User: A phenylalanine on one strand of a bacterial DUF1805 domain-containing protein faces a nanobody. How do replacements in the nanobody affect this interface?

Target: MDAGAIQEHLELLQFDLARPLLVMKAPKGILGCGYINVETCNKTGEVCAIVTGVNTFDDMRKAKVVATSNKAVELGIQVGESGQDALNKMR

Starting nanobody: QVKLEESGGGLVQAGGSLRLSCAASGRTSSLNAMGWFRQTPGKERELVAAIFLTVNLTHYADSVKGRFTISRDNAKSTVYLQMNSLKPEDTAVYYCAAPGRRPGEHYWGPGTQVTVSS

The two are predicted to dock like this:
């Protein structure tokens, strides 16, 4: 088990497809893969940050955020920061 | 173990609608996602829609966006797929799925046939 995920109180959600559908749920929001549409997050009022080109949860931590929901912006999450930086702000 | 049971399949004319249900039973407290897949003979199963239960986030395949809606019962481990504006190419066996305990593992229902006639 990912010891960092346990310490960060993360839920790791995965459906395996040709490219995996990956979500890391933090206490205050989620880090999602490119399958996740921020417009859906805006409709639900969720804190969402999106990374692309990822096949593992480690990839998600290292990849750069390409999109943020409105609530993610309010939390200070920025396009261009790492997935790990976004997760840290969702603690 | 988690058991998944689909219902609601059948024969419908193009342009019509069907609603599929998937009831989860067993050790459902650890489920954080459920989804619908479909398969036609000779092809791999493809994701149709997924819902992440703990964050109420949904995802749809491009081929069904705007026509299908995945939803959940607030009080139960039951997930629905509302299928509108059905097309002959939607004909398939539809499977309910949930992530298993290990990567690549899924709990699967037995499947329900949806047939859309033109």
């Amino acid at each position: 088990m990912d010891a960092g995920a346990i310490q960060e109180h993360l839920e790791l959600l995965q459906f395996d497809l040709a490219r995996p559908l990956l979500v890391m749920k933090a206490p205050k929001g989620i880090l999602g893969c490119g399958y996740i549409n921020v417009e859906t997050c805006n409709k639900t009022g969720e804190v969402c940050a999106i990374v692309t080109g990822v096949n593992t949860f480690d990839d998600m931590r290292k990849a750069k955020v390409v999109a943020t929901s409105n609530k993610a912006v309010e939390l200070g999450i920025q396009v261009g920061e790492s997935g790990q930086d976004a997760l840290n702000k969702m603690r | 173990q988690v058991k998944l049971e689909e219902s609601g399949g059948g024969l419908v004319q193009a342009g019509g609608s069907l609603r599929l249900s998937c009831a989860a039973s067993g050790r459902t407290s650890s489920l954080n996602a459920m989804g619908w897949f479909r398969q036609t003979p000779g092809k791999e199963r493809e994701l149709v829609a997924a819902i992440f239960l703990t964050v109420n986030l949904t995802h749809y395949a491009d081929s069904v966006k705007g026509r299908f809606t995945i939803s959940r019962d607030n009080a139960k481990s039951t997930v629905y797929l509302q299928m509108n504006s059905l097309k002959p190419e939607d004909t398939a066996v539809y499977y309910c799925a949930a992530p298993g305990r290990r990567p690549g593992e899924h709990y699967w229902g037995p499947g329900t046939q949806v047939t859309v006639s033109s």

Advisor: That is target F15, surrounded by binder A33, F37, A50, P99 and H106, numbering each chain sequentially rather than by an antibody scheme. All structures and binding outcomes here are computed, not measured. Each variant is compared with the working design, the best so far.

User: What happens to predicted affinity with V55D?

Advisor: Predicted affinity falls. Binder V55, in CDR2, rests against target K25 and I30. The variant cannot be placed reliably, but a charge probably suits this partly greasy spot poorly.

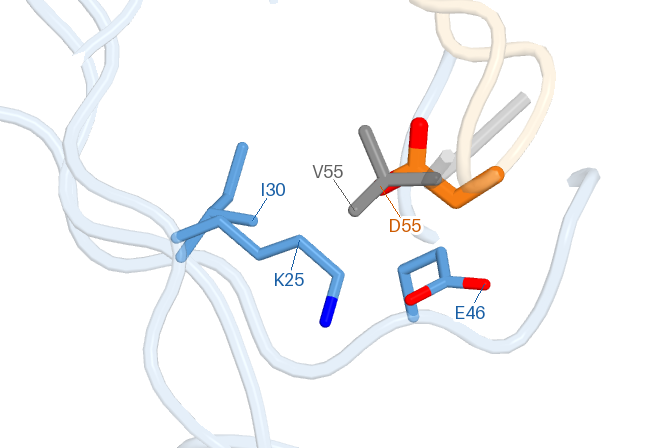
V55D on the earlier pose near target K25, I30 and E46, with the old side chain gray, the new orange and target residues blue. These views use one predicted model apiece and draw its polar contacts as dashes; the text counts only contacts that most of the models share.

User: Would V55L be expected to raise or lower binding?

Advisor: Neither; predicted binding is about the same. Leucine preserves the hydrophobic character, though its contacts are uncertain. Valine stays.

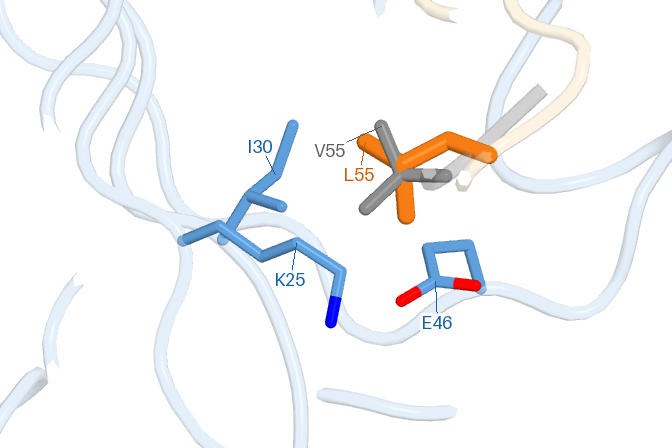
V55L near target K25, I30 and E46.

User: True or false: H106Q is predicted to favor binding.

Advisor: True, and it joins the working design. This CDR3 glutamine keeps histidine's contacts with target F15 and D16 and adds a hydrogen bond to D16's backbone. Binder G104 loses its own bond to D16, so the flexible amide may be a better partner.

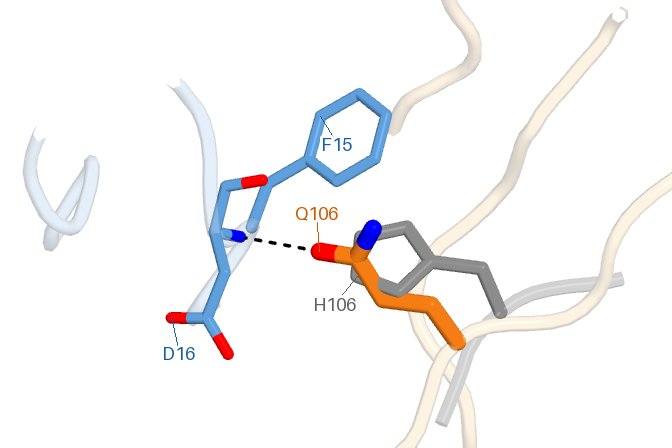
H106Q beside target F15 and D16.

User: Is modelled binding enhanced by F52Y+H59G?

Advisor: No, predicted binding is diminished. In CDR2, F52 touches target L21 and H59 touches target Y35. The new pose is uncertain; glycine removes a ring contact, but either replacement could be responsible.

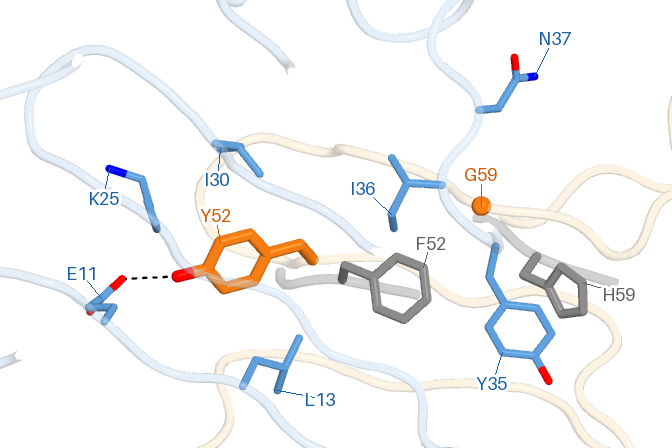
F52Y+H59G near target L13, Y35 and I36.

User: Say whether F52Y alone hurts or helps.

Advisor: It is predicted to hurt, so F52 stays. No dependable pose emerges, though the added hydroxyl may sit poorly near hydrophobic target L21 in this design.

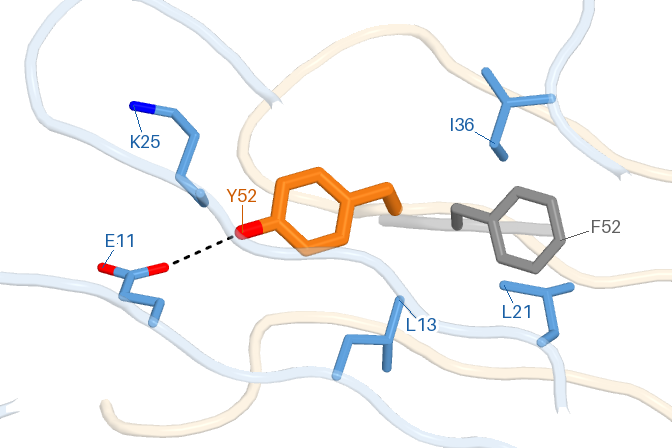
F52Y near target L13, L21 and I36.

User: Does T54W+V55I make the binder less effective?

Advisor: No, it is modelled as more effective, and both carry forward. Tryptophan keeps threonine's contact with target K25, offering a broad ring to the lysine's hydrocarbon stem. Position 55 goes from grazing target I30 to grazing T40, T44 and E46, while binder P103 gains target F57. Neither replacement can take sole credit.

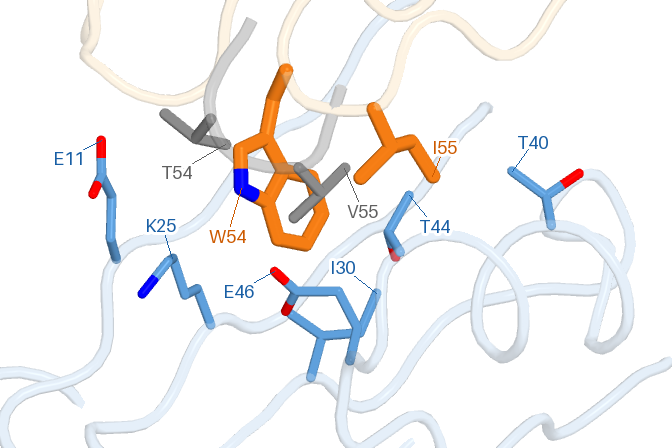
T54W+V55I among target K25, I30, T40 and E46.

User: What does L57I+E105Y do to computed affinity?

Advisor: Predicted affinity falls sharply. CDR2's L57 lies against target I36 and T40, while CDR3's E105 only brushes target Q14. With no trustworthy pose, the cause is unclear.

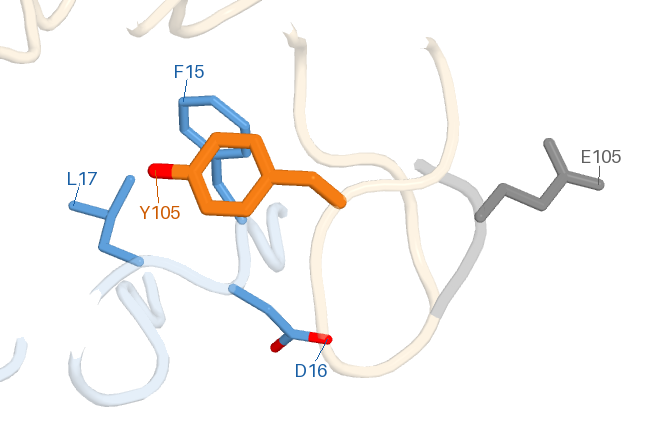
E105Y on the earlier pose near target F15, D16 and L17.

User: Is L57I alone expected to raise or lower binding?

Advisor: Lower it, by prediction. Isoleucine keeps target T40 but loses I36, and binder P99 loses target L13. Branching nearer the backbone seems to fit less well, so leucine stays.

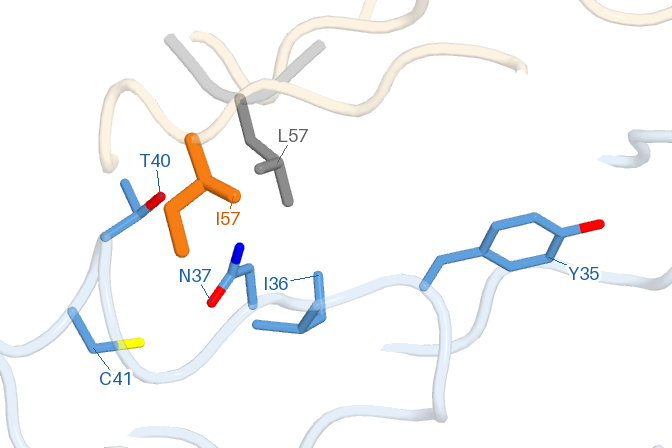
L57I near target I36 and T40.

User: True or false: P99M+G104Q would be expected to favor binding.

Advisor: False; it is predicted to disfavor binding strongly. Methionine keeps proline's contacts with target L13 and F15 and adds Q14, but Q104 loses glycine's backbone hydrogen bond to Q14 and merely skims target M1. The binder shifts, gaining some contacts while its A50 leaves target L17. Proline's rigidity or glycine's flexibility may be what shapes CDR3.

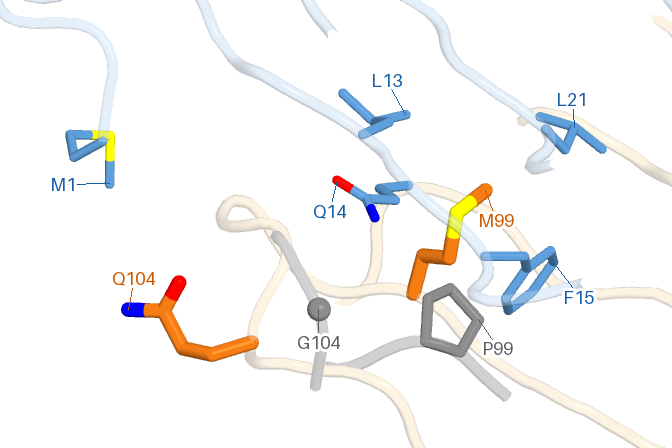
P99M+G104Q near target M1, L13, Q14 and F15.

User: Does N32R enhance predicted binding?

Advisor: Yes, and it is kept. CDR1's N32 has no consistent contact in the working design. Arginine forms a salt bridge with target E11 and lies against L13, suiting a strand that offers both charge and hydrophobic surface.

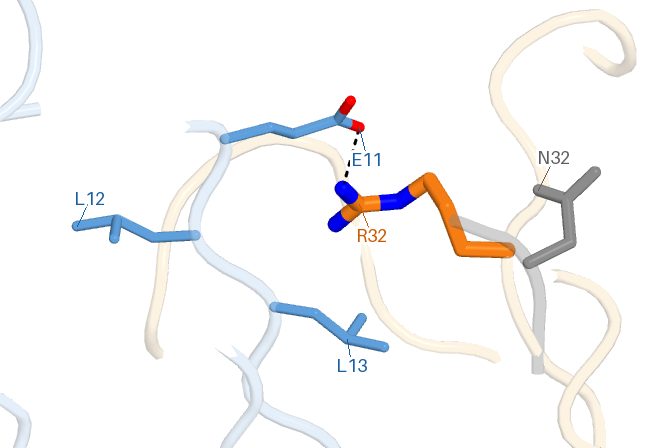
N32R beside target E11, L12 and L13.

User: Does G35Q hurt or help?

Advisor: It hurts badly in the model. Binder G35, in CDR1, lightly touches target F15. The variant has no reliable placement, but a side chain here plausibly takes space the ring needs.

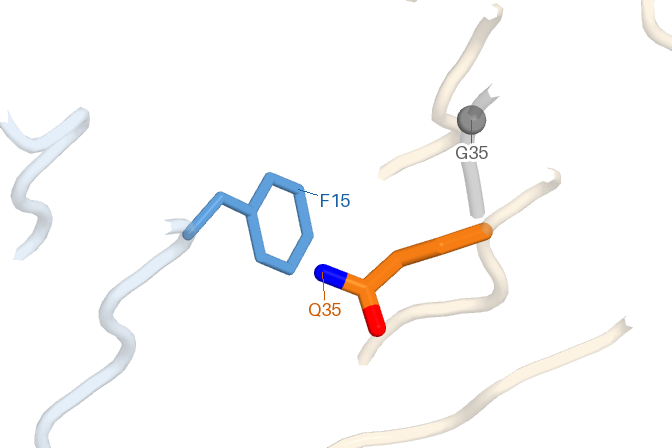
G35Q beside target F15.

User: Does F52Y+R101E render the binder less effective?

Advisor: No, it is predicted to be more effective, and both are adopted. Position 52 touches target L13, V23 and I36 before and after, CDR3's position 101 still just grazes target L12, and target E46 passes from binder I55 to W54. These contacts hardly explain the gain. F52Y alone fares worse earlier, so either the altered surroundings or R101E may make the difference.

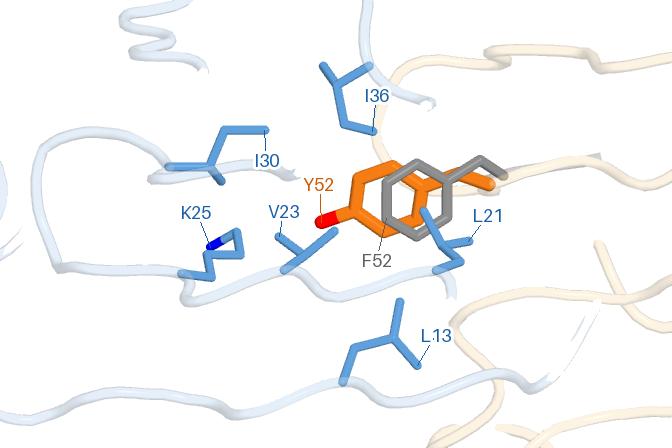
F52Y among target L13, V23 and I36.

User: How does modelled affinity respond to L53F?

Advisor: Predicted affinity rises, and F53 is retained. Neither side chain touches the target consistently, so contacts offer no explanation; an effect on CDR2's shape is possible.

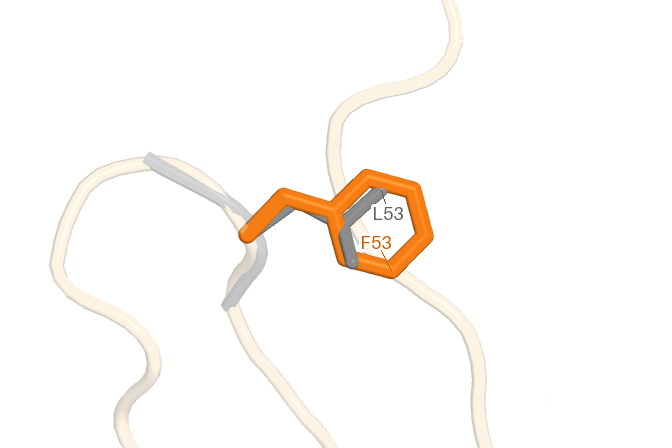
L53F, with no target residue close enough to draw.

User: Would G35R be predicted to raise or lower binding?

Advisor: It is expected to lower it greatly. The pose is uncertain, but arginine, like glutamine, probably crowds target F15 where glycine leaves room.

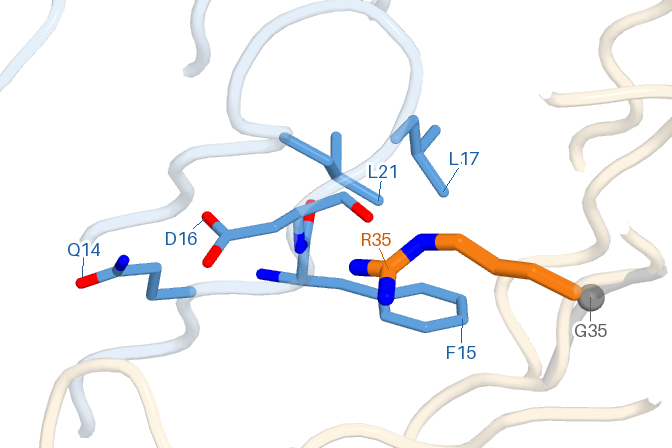
G35R on the earlier pose near target F15, L17 and L21.

User: True or false: L57I+G104E is expected to favor binding.

Advisor: False; predicted binding drops steeply. L57's contacts with target I36 and T40 and G104's backbone bond to target Q14 give way to an unresolved pose. L57I alone is milder in an earlier design, suggesting that losing glycine adds harm.

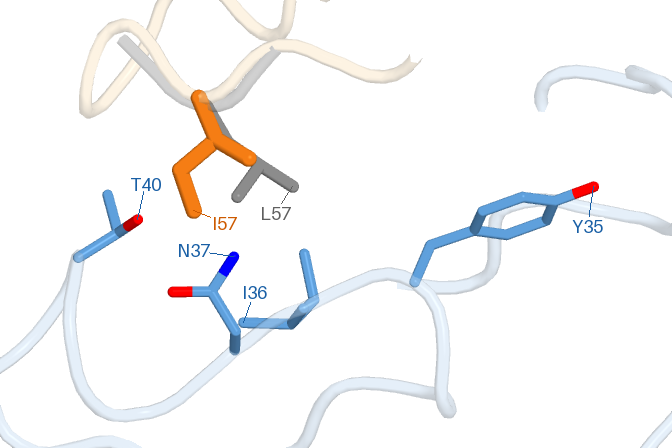
L57I on the earlier pose near target I36 and T40.

User: Is computed binding enhanced by R32S?

Advisor: No, it is much diminished in the model. Short serine loses the salt bridge to target E11 and a hydrogen bond to L12's backbone, and scarcely reaches L13. Binder G104 also loses its bond to target Q14. Arginine's reach and charge both seem to matter.

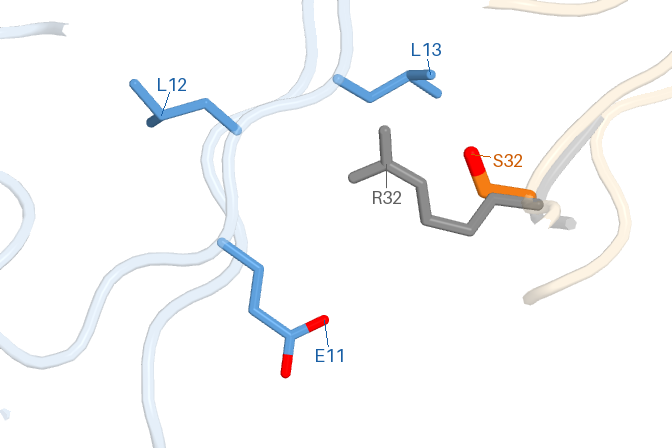
R32S beside target E11, L12 and L13.

User: Say whether A33I hurts or helps.

Advisor: It is predicted to hurt greatly. Both side chains at this CDR1 position touch target F15, but with isoleucine the binder shifts. Despite new contacts elsewhere, binder R32, A50 and Y52 lose their links to target L12, L17 and L13, respectively. The extra bulk probably pushes the interface out of register.

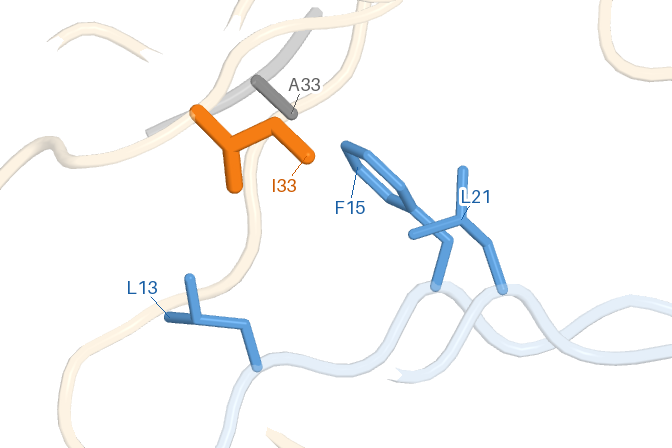
A33I near target L13, F15 and L21.

User: Does Q106F leave the binder less effective?

Advisor: Yes, far less, by prediction. Glutamine touches target F15 and D16 and bonds to D16's backbone. The variant's placement is doubtful, but phenylalanine's side chain cannot make that hydrogen bond.

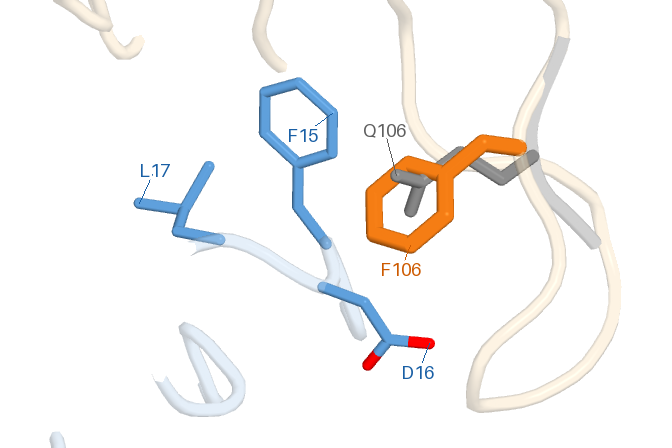
Q106F on the earlier pose near target F15, D16 and L17.

User: Which design is best overall?

Advisor: The one carrying N32R+F52Y+L53F+T54W+V55I+R101E+H106Q. It is predicted to bind far better than the start, with a confidently modelled interface.

Final nanobody: QVKLEESGGGLVQAGGSLRLSCAASGRTSSLRAMGWFRQTPGKERELVAAIYFWINLTHYADSVKGRFTISRDNAKSTVYLQMNSLKPEDTAVYYCAAPGERPGEQYWGPGTQVTVSS

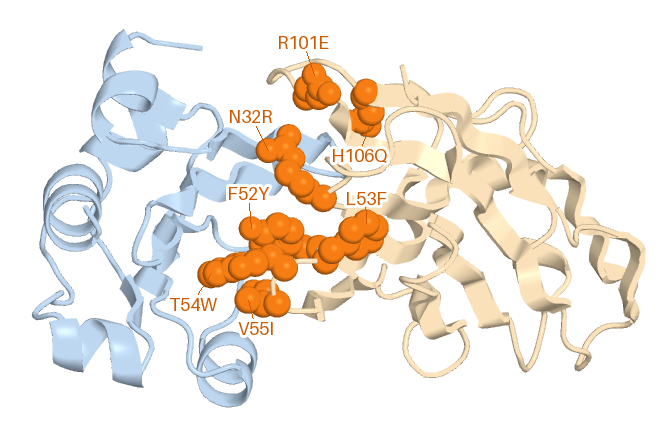
The final complex, target pale blue and binder pale orange, with side chains that differ from the start as orange spheres.

User: What does this target want from a binder?

Advisor: The predictions favor room for target F15, with small A33 and G35 beside it and A97 and P99 against it. Along that strand, they favor a long, positive R32 for target E11, a hydrogen-bonding Q106 for D16's backbone, and probably glycine at 104 for Q14. Binder F37, L47 and A50 cover target L17.

In CDR2, they favor aromatic side chains at 52 to 54, a hydrophobic one at 55, and leucine at 57 for target I36 and T40, with H59 retained against target Y35. Y52, W54, I55 and E101 gain only in pairs, and F53's benefit is unexplained.

The predictions disfavor bulk at binder positions 33 and 35, serine at 32, aspartate at 55, isoleucine at 57 and phenylalanine at 106.